Client: The target is a phosphohydrolase from Desulfarculaceae: MAEPYLGFRPDTPLPSVDQIRELWDEFAMLDNIREHSLVVCGVALRLADWLSESGLGLNRRAVEAGALLHDIAKTMCLGQKCRHDLEGGRIMQEMGYGELAYLVSNHVLLPPEQPLDETMVVNYADKRVTHDQLVSLPERFAYITQRYGRGDPALEARIALGLERARQAESLIFTHIDHGRAPADLTPRTVTL

The starting minibinder is: RRRLTPRARRLYEQVLRRLAKIAKGDELAEEAKRFERNGGSSKASNALLQAFAEALGDKVQDF

Folding the sequences together gives this model.
Amino acid sequence: MAEPYLGFRPDTPLPSVDQIRELWDEFAMLDNIREHSLVVCGVALRLADWLSESGLGLNRRAVEAGALLHDIAKTMCLGQKCRHDLEGGRIMQEMGYGELAYLVSNHVLLPPEQPLDETMVVNYADKRVTHDQLVSLPERFAYITQRYGRGDPALEARIALGLERARQAESLIFTHIDHGRAPADLTPRTVTL
Amino acid sequence: RRRLTPRARRLYEQVLRRLAKIAKGDELAEEAKRFERNGGSSKASNALLQAFAEALGDKVQDF
Repeated sequence: MAEPYLGFRPDTPLPSVDQIRELWDEFAMLDNIREHSLVVCGVALRLADWLSESGLGLNRRAVEAGALLHDIAKTMCLGQKCRHDLEGGRIMQEMGYGELAYLVSNHVLLPPEQPLDETMVVNYADKRVTHDQLVSLPERFAYITQRYGRGDPALEARIALGLERARQAESLIFTHIDHGRAPADLTPRTVTL
Repeated sequence: RRRLTPRARRLYEQVLRRLAKIAKGDELAEEAKRFERNGGSSKASNALLQAFAEALGDKVQDF
């Protein structure tokens, strides 16, 4: 029987900033991956704060940790067939962070019917960032298609599914955000580690 | 300079060997040997791996 996903609660165990730095060093995260993760974290925290202002309180520490750790397995996966999302989730699970394990395992392609939660916010934030730059969803997915998907129908179909799910997440998030804020208004919070 | 942890050192070695195999180039193979002979700082090793990953472009999975 599969373990149920319980979501993030205020008392969910999460790594500290110092522990996250140690993990980045331990798993040899390359500098470009670290910079990407900092910008994703800045976008995700902005979204979490806007949602909180509109009455939907997410676990802000979980959003921060999830964004900073979503690519923890990316260096180890370079140059081989490797699902860095699944390997990253395994690392989080082995360290006792089961809720982060779910978030990280599902950060490449958002599960269907995911609720508006920390997992959705981090997943969406990741799709708004290419390298260390904030981009629109069409810009992000055009980059992904040009780099990885050209000439392979199966990969192009998977990329298109990812875009559709990211657009659905964007719509849901911004339906819950008050005060006329739109996706084009996003700016990341500054995050340093 | 701080030395890499044992896991980070092993990861750098494994990744360098994989990238050298993909590139089929003496440059990457020579850098992997140099890394194995010497403990580099984590910053220097990180920058070297990043430069090679960028130079290989489409041959390296990155999404």

Consultant: All structures and binding effects discussed here are computed predictions, not measurements.

Client: The first variant is R7→E/Q61→W. In the starting design, our reference, R7 on helix 1 salt-bridges target E26 and rests against F27, while loop residue Q61 grazes target L78 and Y148. Do these swaps undermine what the reference does well?

Consultant: Yes, severely: no credible binding pose is predicted. Reversing the charge beside target E26 probably turns attraction into repulsion, though the tryptophan may contribute.

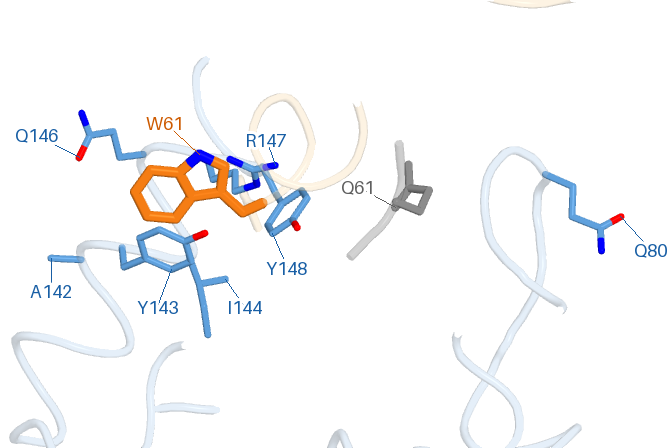
Q61→W overlaid on the reference pose near target R147 and Y148, with the old side chain gray, the new orange and target residues blue. In every panel, a dashed line is a polar contact in that particular model; the text follows the consensus of the predictions, so the two can differ.

Client: On helix 1, L11 nestles against target F27, A28 and M76, and binder R18 hydrogen-bonds to the target backbone at M76 and L78. What is predicted for L11→R/R18→M?

Consultant: Decline. It is steep, with no reliable pose. Plausibly, arginine suits the greasy patch poorly, and methionine cannot donate those hydrogen bonds.

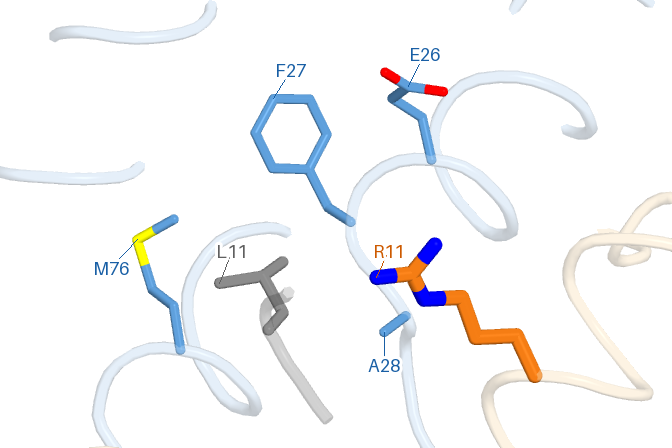
L11→R overlaid on the reference pose beside target F27, A28 and M76.

Client: R18→F/L19→H changes that same arginine and its neighbour, which brushes target G79. Does this variant bind more tightly than the reference?

Consultant: No, predicted binding is far weaker, without a dependable pose. Phenylalanine also has no donor for backbone carbonyls, a likely cause.

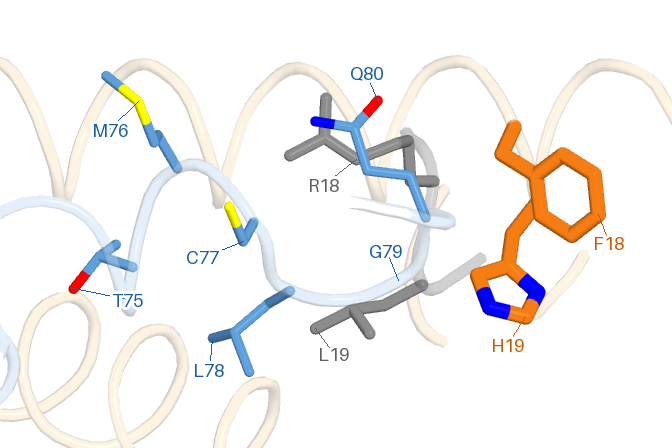
R18→F/L19→H overlaid on the reference pose along target T75 to Q80.

Client: Loop residue R2 only skims target D25, as D58 on helix 3 does target R147. What happens to affinity with R2→I/D58→E?

Consultant: Predicted affinity falls sharply, and the binder has no convincing placement. Such faint contacts don't explain that.

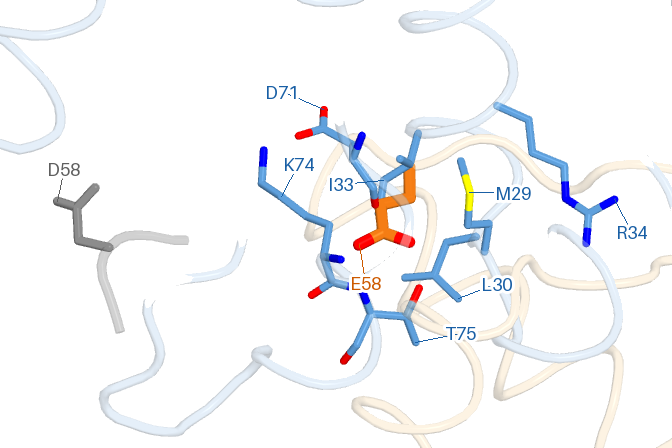
D58→E overlaid on the reference pose, with target L30, K74 and T75.

Client: V15 on helix 1 meets target T75 and L78, binder R18 holds the target backbone, and the terminal F63 leans on target Y148. Does V15→M/R18→T/F63→L retain, exceed or fall short of the reference's binding?

Consultant: It is predicted to fall far short, with no trustworthy pose. Threonine probably lacks arginine's reach, and methionine may crowd its site.

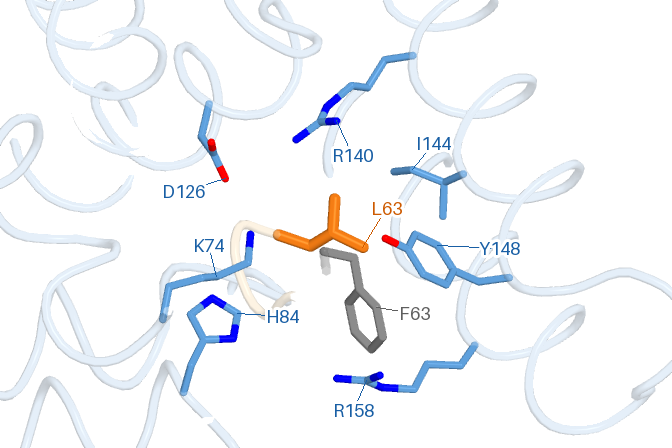
F63→L overlaid on the reference pose near target K74, I144 and Y148.

Client: On helix 3, N46 hydrogen-bonds to the target backbone at M29 and D31, and Q50 does so at target N32. Does N46→D/Q50→I undermine the reference?

Consultant: No, it builds on it in the predictions and becomes the reference. Neither new residue keeps a steady contact. The pose shifts: binder T5 and A8 settle against target E26, and Y12 against target L30, while binder I22 and L49 lose contacts. The gain may come from this repositioning.

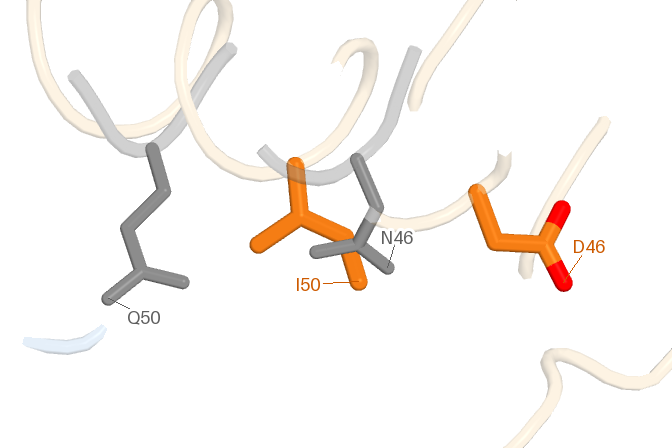
N46→D/Q50→I, with the old binder overlaid on the new pose and no target residue near enough to draw.

Client: In this pose, loop residue R1 salt-bridges target D31, the backbone of V60 on helix 3 bonds to target R147, and F63 lies among target N32, I33, H36, K74 and H131. A verdict on the prediction on R1→Y/V60→W/F63→S?

Consultant: Decline. The drop is large. Y1 has no steady partner, W60 and S63 merely graze the target, and the shifted pose breaks R7's bridge to target E26. Losing several anchors together probably explains it.

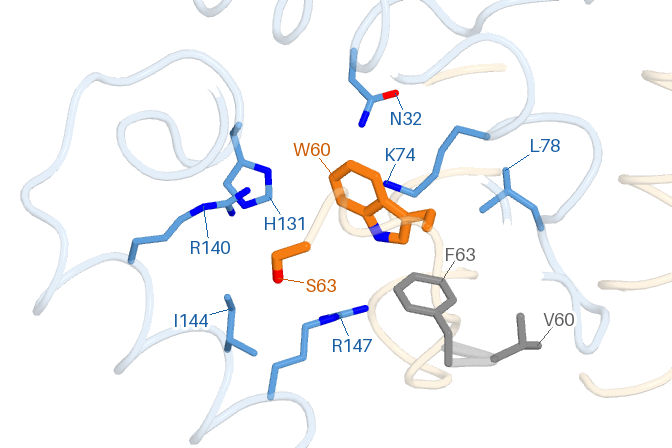
V60→W/F63→S near target K74, H131 and R147, with the old binder overlaid on the new pose.

Client: In the binder's loops, T5 hydrogen-bonds to target E26, while Q61 touches target H131 and bonds through its backbone to target R147. Does T5→S/Q61→P bind more tightly?

Consultant: No, modelled binding is much weaker. S5 keeps the hydrogen bond, but P61 moves to target I144 and L155, and binder Y12 and E54 lose contacts as the pose shifts. Proline's rigidity may redirect the tail.

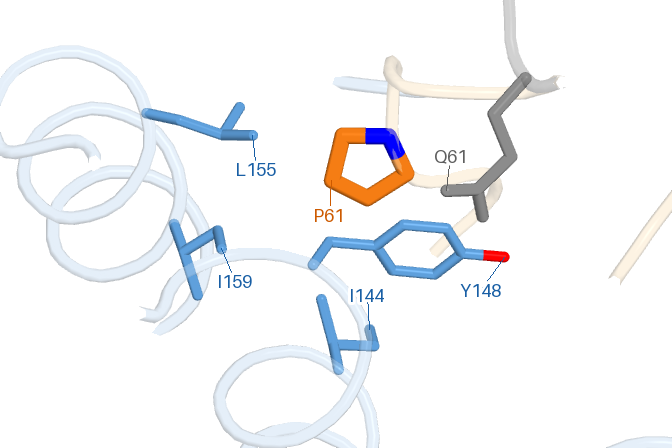
Q61→P near target I144 and L155, with the old binder overlaid on the new pose.

Client: R18 still bonds to target M76 and L78, and A53 on helix 3 just reaches target L30. What happens to affinity with R18→K/A53→L?

Consultant: Computed affinity plunges, leaving no reliable pose. Lysine keeps the charge but lacks arginine's branched set of donors, which may matter here. Leucine could also be too bulky.

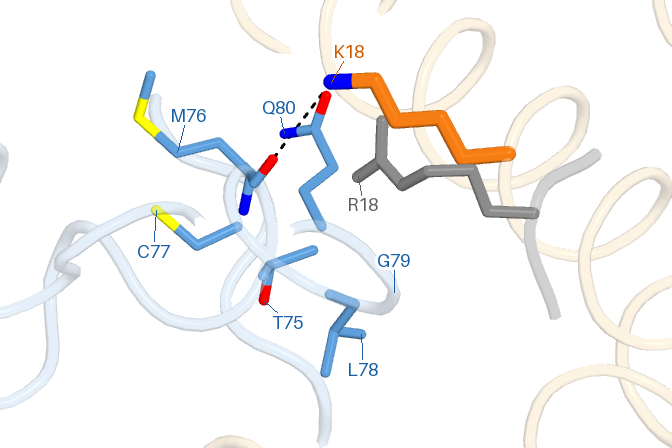
R18→K beside target M76, L78 and Q80.

Client: R1→D/R18→V/D62→L replaces that arginine and two salt-bridging loop residues: R1, paired with target D31, and D62, paired with target K74. Does it retain, exceed or fall short of the reference's binding?

Consultant: It falls far short, with no credible pose predicted. All three polar interactions are presumably lost, and D1 may repel target D31.

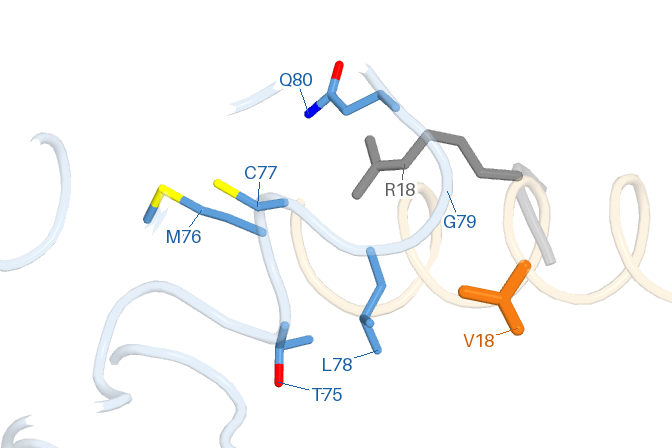
R18→V overlaid on the reference pose near target M76 and L78.

Client: V15 sits against target T75 and L78, G57 on helix 3 skims target L30 and N32, and D62 pairs with target K74. Does V15→N/G57→A/D62→S undermine the reference?

Consultant: Yes, predicted binding weakens. N15 bonds to the backbone of target T75, A57 meets target L78, and S62's backbone bonds to target K74 and Y148. These apparently don't repay losing the salt bridge and T5's bond to target E26.

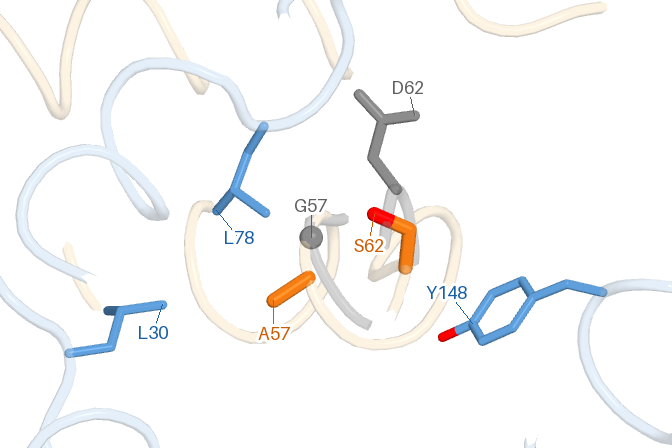
G57→A/D62→S near target L30, L78 and Y148, with the old binder overlaid on the new pose.

Client: On helix 1, A8 lies against target E26, and V15 against target T75 and L78. A verdict on the prediction on A8→M/V15→L?

Consultant: Decline. It is severe, and no convincing pose remains. Both side chains grow, so this helix face may have little spare room.

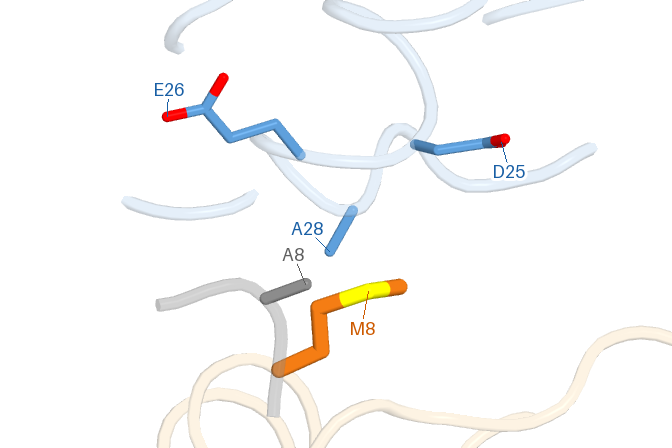
A8→M beside target D25, E26 and A28.

Client: On helix 3, E54 touches target L30 and bonds to the backbone of target D31, despite their like charges. V60's backbone bonds to target R147. Does E54→F/V60→I retain, exceed or fall short of the reference's binding?

Consultant: It is expected to fall short. F54 rests on target D31 and N32 without a hydrogen bond, and I60 has no lasting contact. The lost bonds seem to outweigh any relief from repulsion.

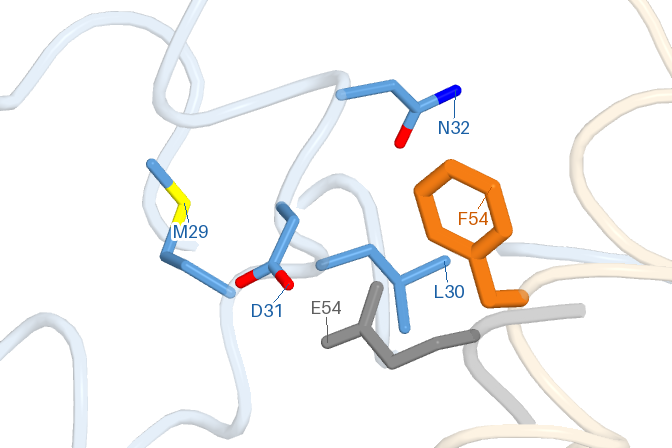
E54→F near target L30, D31 and N32.

Client: T5 bonds to target E26, L11 contacts target F27, A28 and M76, and E13 on helix 1 has no steady target partner. Does T5→S/L11→I/E13→R bind more tightly?

Consultant: Yes, it is predicted to, and it becomes the reference. S5 keeps the bond, I11 adds target T75 to leucine's contacts, and R13 stays unengaged. Isoleucine's branching may fit the patch better, though no swap is isolated.

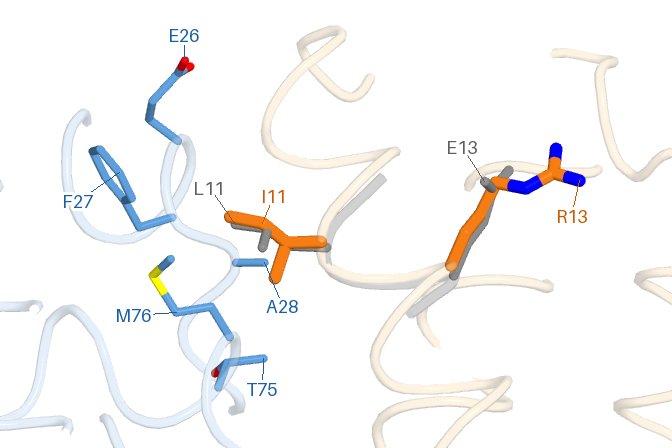
L11→I/E13→R, with target F27, A28, T75 and M76.

Client: R2 now salt-bridges target D25 but lies near the positive target R34. Binder loop residue D26 has no steady contact. What happens to affinity with R2→K/D26→T?

Consultant: Predicted affinity rises, making this the reference. Neither new residue holds the target, and binder D62 and F63 shed some contacts. Less repulsion from target R34 might help, but the contacts offer no clear explanation.

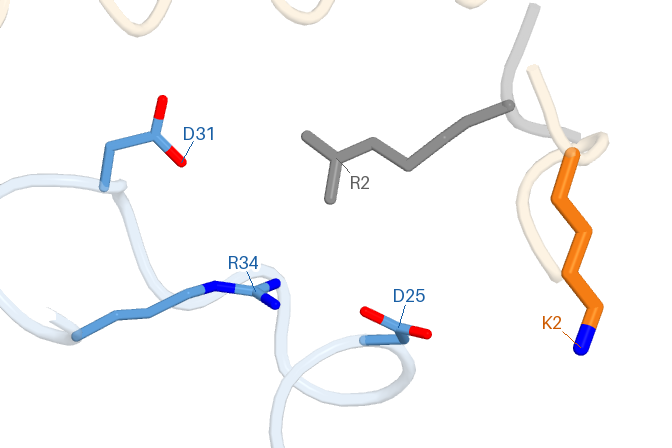
R2→K, with target D25, D31 and R34.

Client: On helix 1, R7 bridges to target E26, and I11 fits against target F27, A28, T75 and M76. Does R7→K/I11→K undermine the reference?

Consultant: Yes, badly: no dependable pose is predicted. As with arginine at position 11, burying a charge is probably costly, although the R7 swap may share the blame.

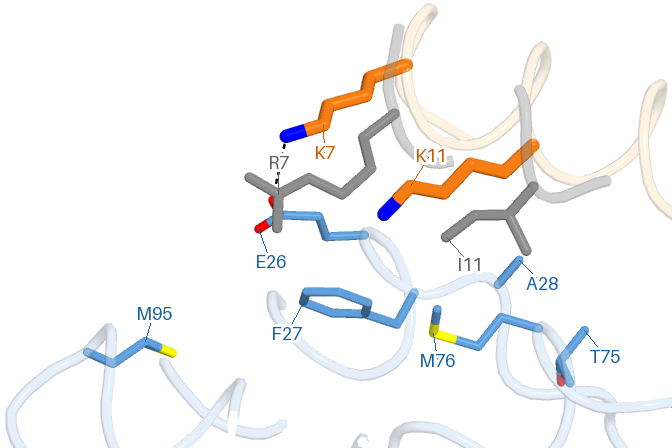
R7→K/I11→K beside target E26, F27 and M76.

Client: Which design is best overall?

Consultant: The one carrying R2→K/T5→S/L11→I/E13→R/D26→T/N46→D/Q50→I. It has a confidently modelled interface and is predicted to bind far better than the start: RKRLSPRARRIYRQVLRRLAKIAKGTELAEEAKRFERNGGSSKASDALLIAFAEALGDKVQDF

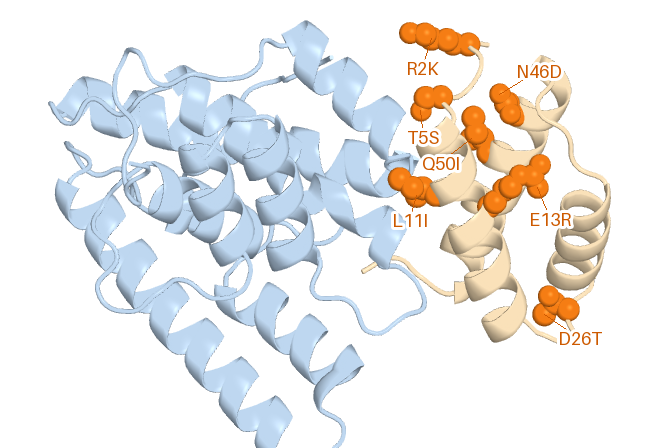
The final complex, with the target pale blue, the binder pale orange and side chains changed from the start as orange spheres.

Client: What does this target want from a binder?

Consultant: The predictions favor an interface carried by helix 1 and the loop before it. Target E26 takes a small hydroxyl side chain at binder position 5, arginine at 7 and a compact alanine at 8. The patch of target F27, A28, T75 and M76 suits a branched hydrophobic residue at 11, flanked by binder Y12 and V15. Arginine at 18 bonds to the target backbone at M76 and L78, with binder L19 alongside. Further support comes from E54 at target L30 and D31, and F63 at target K74 and L78, while the original hydrogen bonds from binder positions 46 and 50 appear dispensable.

Because the swaps come in groups, single-position lessons are inferences. Still, the predictions argue against replacing R7 or R18, putting charge at 11, enlarging 8 and 15, or stripping the polar contacts from E54 and the tail.